Engineer: The target is the small CPxCG-related zinc finger protein from Halobacteria: MPDDGDAELAKKPRAGVVTCPSCDLHVAVAEPNDAVELYRRHANVTGHDVEWERVAFGAEAESDDVKEALIELGEDHPDGVELGRLAAALTDNGVAIGETLDAVRDLRMSGEIYEPRDDHVLAV

The starting binder is: MTKEEIIEEVIEYGMKNNLMSSELGGYLAKLMKENGFSSDKDLFEAWDEVEKRYKKKRKEKFKKQ

Co-folded model of the target and the binder:
């Protein structure tokens, strides 16, 4: 029987898969911030993008605005929302990983959000 | 600048400006290329070292809060 091997990782509620449209990168990640670390490594070194192929971290946001999504997610994460969780929640709303990280930078520079823990954020 | 000097400069820059790791890559790549270290191997190695040291420093910073 043909088998979708990558789909087995995708069946887990806490798994995600990221890909690069410019090369053969295709990586399953077990935790949301693993995707952020992989994005940083791949994009910063090669200049290539990294996109979600599939996400199953259980985070959802109704807004496509990064600050609004963070406010929604922060209700359940009083010690900080992982950057990767924020990015995963926004991907179904058309916001790429890189766009999320850029918005986080801008919002932190304006003082609208802050980092209570390494690679976690909350709205001020 | 040597590779080590570049790595230390990027880490110092990030800590001084309270940057997240995602905000360091452009500056690292810029300094690496300006100093003749433009191969992907050099960039991956430097990035891995920056990330390792930077996360350690940030963990220490957050522990003291």
């Amino acid at each position: 029987m043909p088998d979708d091997g990558d789909a087995e990782l995708a069946k887990k509620p806490r798994a995600g898969v990221v890909t690069c449209p410019s090369c053969d990168l295709h990586v399953a990640v077990a935790e949301p911030n693993d995707a952020v670390e992989l994005y940083r490594r791949h994009a910063n070194v090669t200049g290539h993008d990294v996109e979600w192929e599939r996400v199953a971290f259980g985070a959802e946001a109704e807004s496509d605005d990064v600050k609004e999504a963070l406010i929604e997610l922060g209700e359940d994460h009083p010690d900080g929302v992982e950057l990767g969780r924020l990015a995963a929640a926004l991907t179904d709303n058309g916001v790429a990983i890189g766009e999320t990280l850029d918005a986080v930078r801008d919002l932190r520079m304006s003082g609208e959000i802050y980092e209570p823990r390494d690679d976690h954020v909350l709205a001020v | 600048m040597t590779k080590e000097e570049i790595i230390e400069e990027v880490i110092e820059y990030g800590m001084k400006n309270n940057l997240m790791s995602s905000e360091l890559g452009g500056y690292l790549a810029k300094l690496m290329k300006e100093n003749g270290f433009s191969s992907d191997k050099d960039l991956f190695e430097a990035w891995d070292e920056v990330e390792k040291r930077y996360k350690k420093k940030r963990k220490e910073k957050f522990k003291k809060q």

Analyst: All structures and binding outcomes here are computed predictions, not measurements.

Engineer: The first trial is M20L. Binder M20 sits in a loop, resting against target L83, R108, E115 and D119. What does leucine do?

Analyst: It is expected to reduce affinity, and the variant has no reliable placement on the target. Perhaps branched leucine cannot follow the contours that the longer, flexible methionine does.

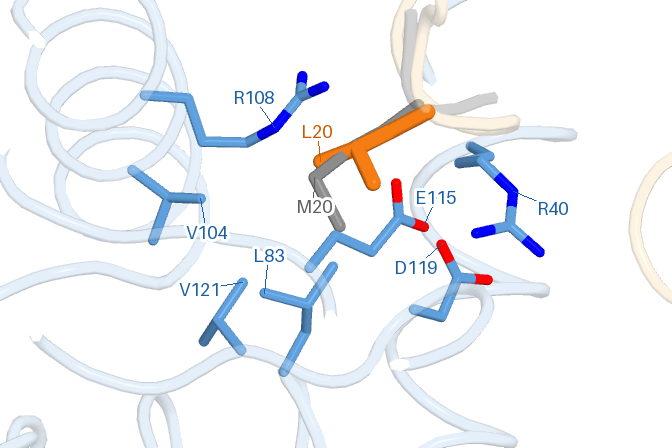
M20L, with the old side chain in gray, the new one in orange, and target residues including L83, R108 and E115 in blue. Each close-up shows one of several predicted models, with close polar atoms joined by dashes; the description keeps to bonds found in a majority of the models.

Engineer: What about M20W, replacing the same methionine and its contacts?

Analyst: Tryptophan is also expected to reduce affinity, again with an uncertain binding position. Its rigid rings may be too bulky, which suggests that hydrophobicity alone is not enough here.

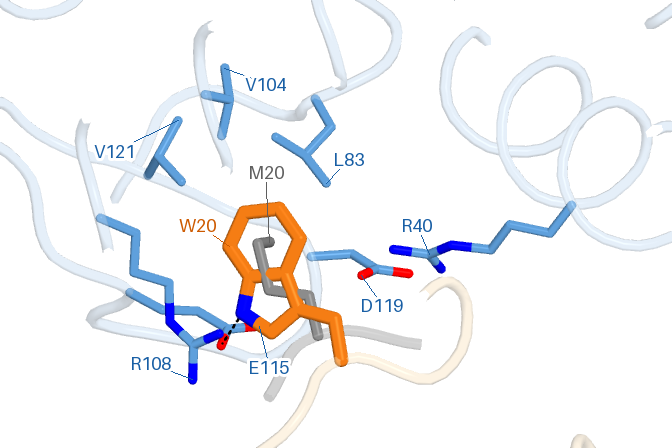
M20W beside target L83, R108, E115 and D119.

Engineer: Next come E23R and R58A. Binder E23, in helix 2, touches target R105 and forms a salt bridge with R108. Binder R58, in helix 3, pairs with target E115 and D118, though it lies near positive R108.

Analyst: Together they are expected to reduce affinity sharply. No dependable complex emerges. Reversing one charge and deleting another probably sacrifices those salt bridges, but their separate costs are unknown.

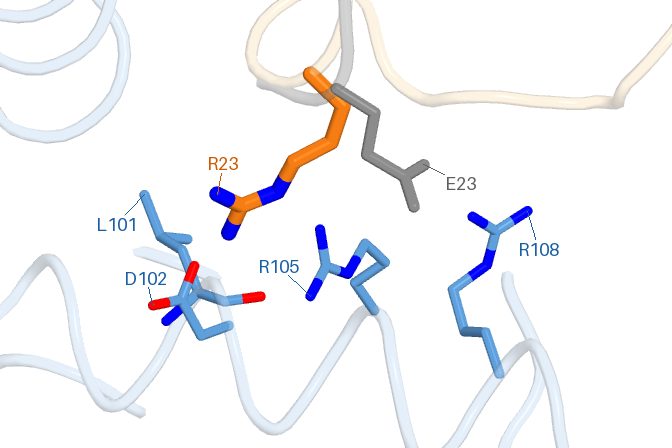
E23R overlaid on the earlier design's pose, near target R105 and R108.

Engineer: How does G25N fare? This helix 2 glycine only grazes target N44.

Analyst: The substitution is expected to reduce affinity. The new contacts cannot be read with confidence, though there may be little room for a side chain here.

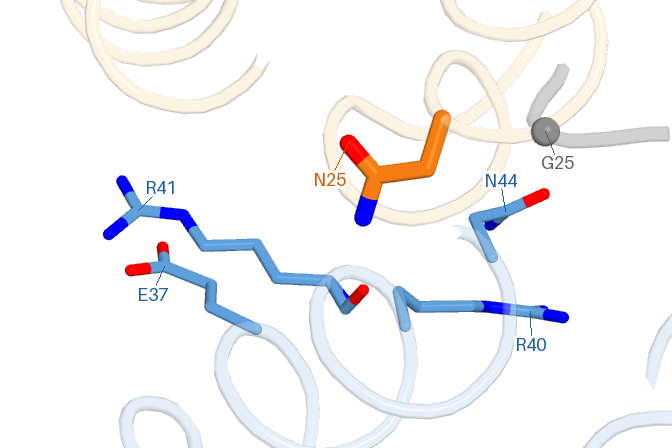
G25N with target E37, R40, R41 and N44.

Engineer: And L19D with D48T? The binder's loop residue L19 brushes target R108, while D48 in helix 3 makes a salt bridge to target R41.

Analyst: That pair is expected to reduce affinity greatly, leaving the binder's position unresolved. Threonine lacks the charge that complements R41, and aspartate might unsettle the loop. Either or both could be responsible.

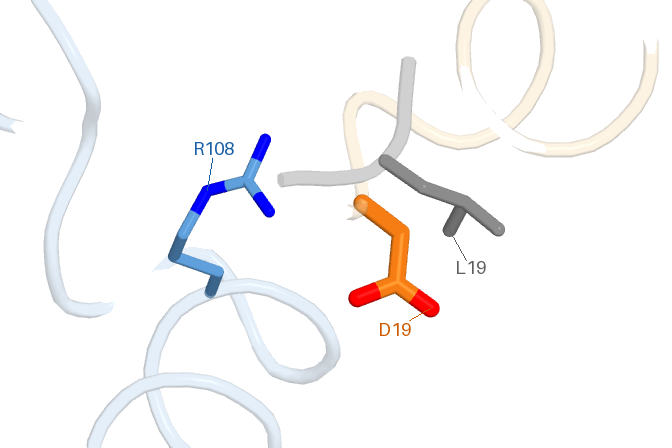
L19D superimposed on the earlier design's pose, beside target R108.

Engineer: The next trial combines S21Y and F62K. Binder S21, in helix 2, touches target R40. Binder F62, in helix 3, lies along the target loop from E115 to D118.

Analyst: These are expected to reduce affinity substantially. With no trustworthy arrangement to inspect, the cause is conjectural: lysine lacks the flat face that covers the loop, and tyrosine might crowd R40.

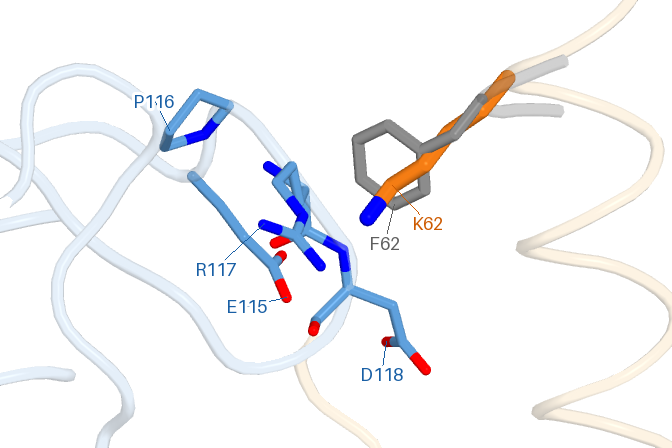
F62K laid onto the earlier design's pose, with target E115, P116, R117 and D118.

Engineer: What about S21R with L28F? The serine contacts target R40, while L28, also in helix 2, has no consistent target contact.

Analyst: This combination is expected to enhance affinity, and it replaces the starting design as the running best. Binder R21 forms salt bridges with target D118 and D119, despite lying against positive R40. Binder F28 skims target N44, and binder S22 now hydrogen-bonds to R40. Binder K55 loses both its bridge to D118 and its proximity to R40. Arginine's reach to the acidic loop is a plausible explanation, although the trial does not separate the two substitutions.

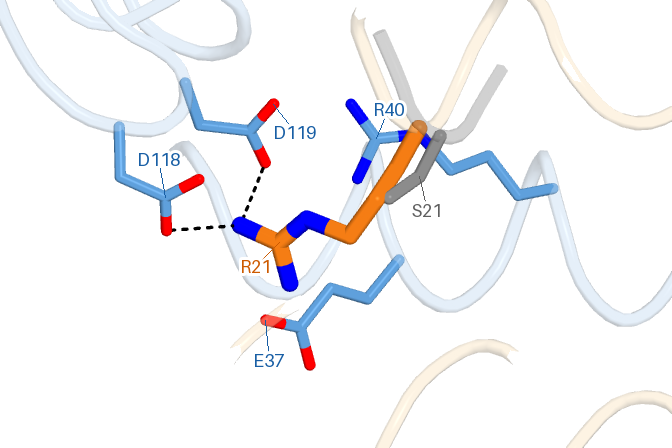
S21R among target E37, R40, D118 and D119.

Engineer: On that design, what do M20K and F44V do? M20 now nestles against target L83, R108, E115, D119 and V121. Binder F44, in helix 3, leans on target R41 and V45.

Analyst: They are expected to reduce affinity severely, and no convincing pose results. Lysine brings charge into a partly nonpolar site and valine offers less packing surface, so both could contribute.

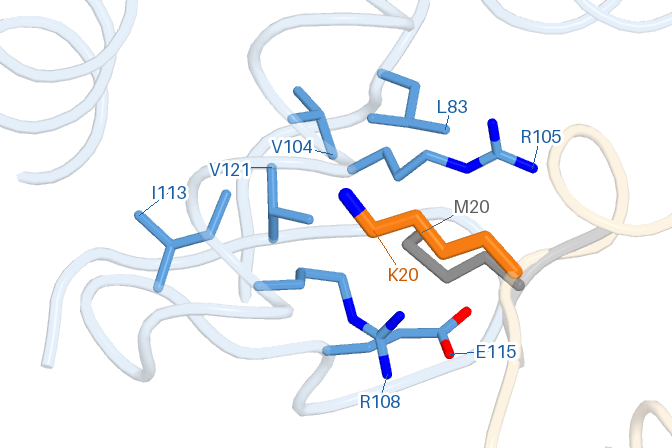
M20K overlaid on the earlier design's pose, near target L83, R105, R108 and V121.

Engineer: And M20K alone, starting from those same methionine contacts?

Analyst: By itself it is expected to reduce affinity sharply, so a large loss does not require F44V. The placement remains uncertain, but partly burying a positive charge near target L83 and R108 is probably costly.

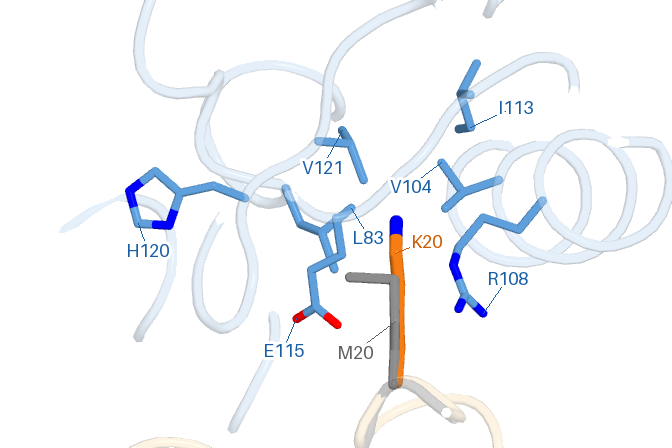
M20K superimposed on the earlier design's pose, with target L83, R108, E115 and V121.

Engineer: Next are N18D and R21W. The binder's loop residue N18 has a backbone hydrogen bond with target R108, and R21 touches target R40 while bridging to D118 and D119.

Analyst: The pair is expected to reduce affinity by a wide margin. Binder D18 keeps the backbone bond. W21 rests against target E37 and R40 and hydrogen-bonds to D119, but the arginine's salt bridges disappear, as does binder S22's bond to R40. Those losses may matter, though the new charge at position 18 could too.

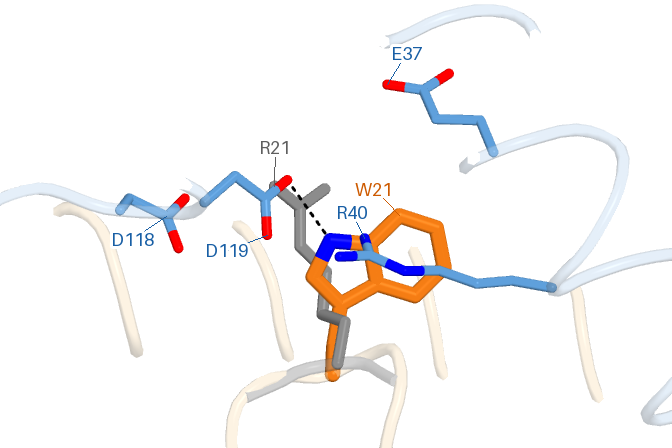
R21W beside target E37, R40, D118 and D119.

Engineer: What happens with F44Y, where the binder's phenylalanine lies against target R41 and V45?

Analyst: Tyrosine is expected to enhance affinity, and it joins S21R and L28F in the running best. It keeps both contacts, while binder F28 settles against target N44 and binder D40 against target V45. The hydroxyl has no evident partner, so the benefit may come from a closer fit along this target helix.

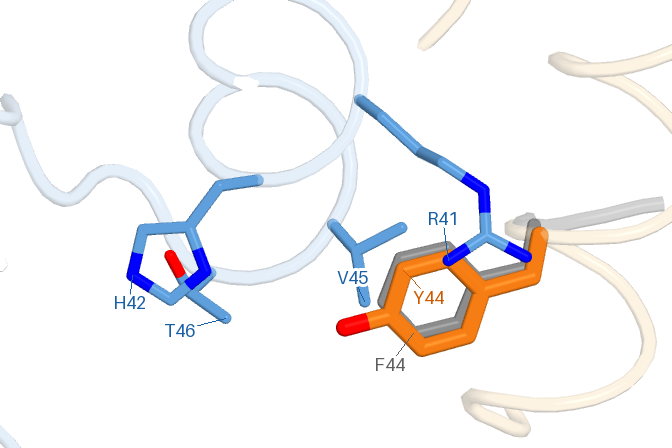
F44Y with target R41, H42, V45 and T46.

Engineer: Then Y44K replaces that tyrosine against target R41 and V45. What is the outcome?

Analyst: Lysine is expected to reduce affinity. The ring's packing is lost, a positive charge sits near target R41, and binder D48 no longer packs against that arginine. The patch seems to prefer an aromatic ring.

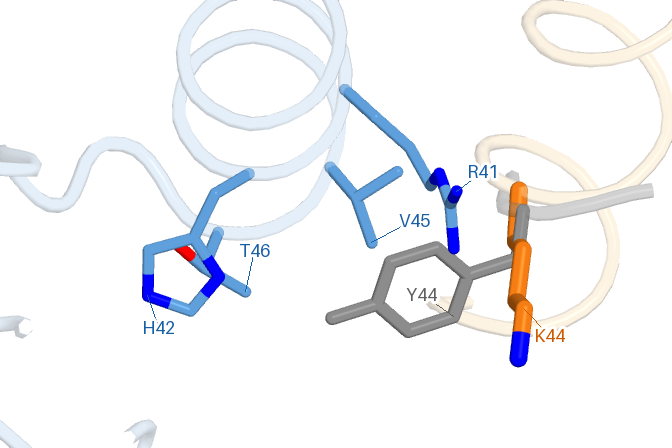
Y44K near target R41 and V45.

Engineer: How about R21D? The binder's arginine lies against target R40 and pairs with D118 and D119.

Analyst: The reversal is expected to reduce affinity. D21 gains a salt bridge to R40 but faces both negative aspartates. Binder K55 also switches its bridge from target E37 to D118, approaching R40. Complementing the acidic pair apparently counts for more than complementing R40.

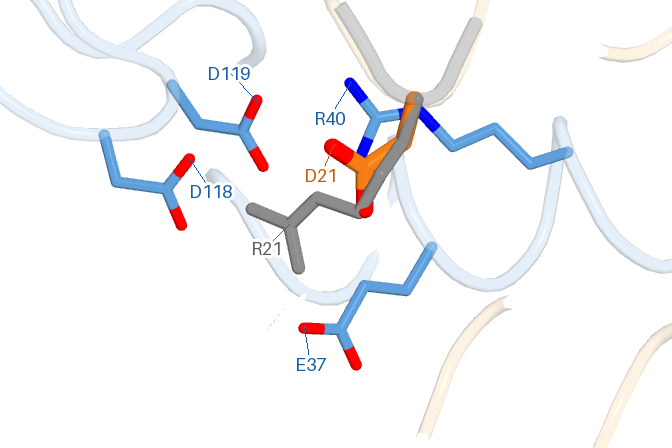
R21D among target E37, R40, D118 and D119.

Engineer: And L43E? This leucine in binder helix 3 touches target V45.

Analyst: Glutamate is expected to reduce affinity. It still touches V45, and binder M20 gains contact with target V121, but binder S22 and F28 lose their packing against target L101 and N44, respectively. A carboxylate is probably a poorer neighbor for nonpolar valine.

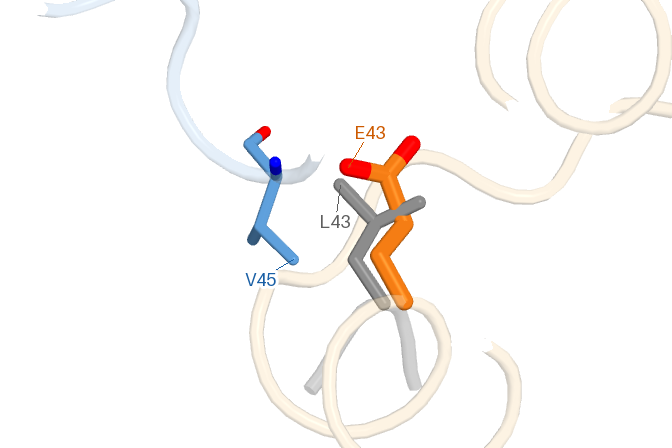
L43E beside target V45.

Engineer: What does E51G do? Binder E51, in helix 3, sits near the similarly charged target E37.

Analyst: It is expected to reduce affinity greatly. Glycine makes no lasting target contact, and removing a repulsion does not explain the result. Other contacts shift, with losses including binder K55's bridge to E37 and F28's packing against target N44. Glycine's flexibility may weaken the helix that positions several interface residues.

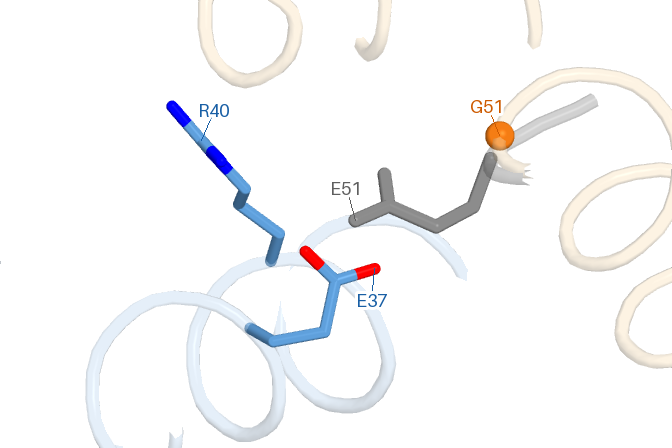
E51G with target E37 and R40.

Engineer: What about A29K? This alanine in binder helix 2 has no persistent contact with the target.

Analyst: It is expected to enhance affinity considerably, and it is carried into the running best. K29 lies against target N44. Lysine's long chain probably reaches a surface that alanine cannot, while leaving its charge exposed to water, though that contact may not explain the whole gain.

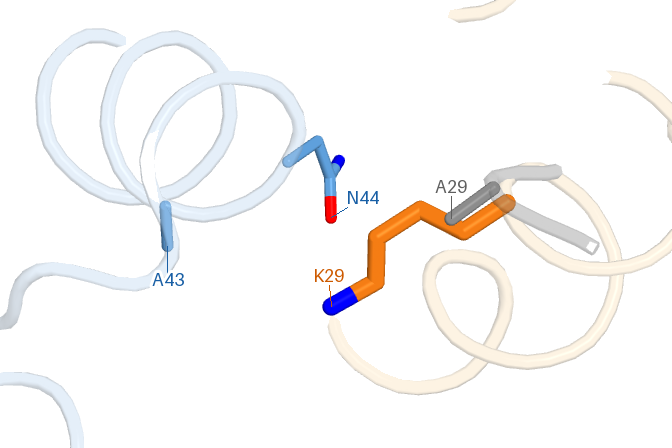
A29K near target A43 and N44.

Engineer: Which design is best overall?

Analyst: The one carrying S21R, L28F, A29K and F44Y, which together are expected to enhance affinity greatly over the start, with a confidently modelled interface: MTKEEIIEEVIEYGMKNNLMRSELGGYFKKLMKENGFSSDKDLYEAWDEVEKRYKKKRKEKFKKQ

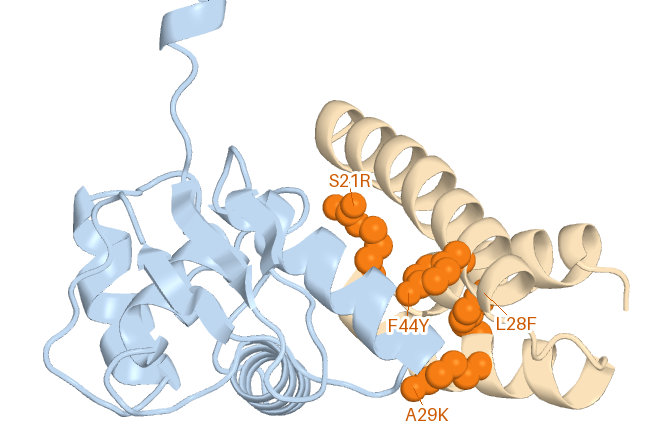
The whole final complex, with the target in pale blue, the binder in pale orange, and side chains that differ from the start as orange spheres.

Engineer: So what does this target want from a binder?

Analyst: The predictions favor methionine at binder position 20, against target L83, R108 and E115, and arginine at 21, reaching target E37, D118 and D119. Along the target helix bearing R41, N44 and V45, they favor the binder's long K29, nonpolar L43 and aromatic Y44. Binder F28 and W47 also pack there, although neither contribution is isolated.

They also favor keeping binder E51, which bridges to target R40 in the final model. The salt bridges from binder E23, D48 and R58, and F62's ring on the target loop, look worth preserving, but that evidence comes from paired substitutions. The predictions argue against leucine, tryptophan or lysine at binder position 20, acidic residues at 21 or 43, asparagine at 25, lysine at 44 and glycine at 51.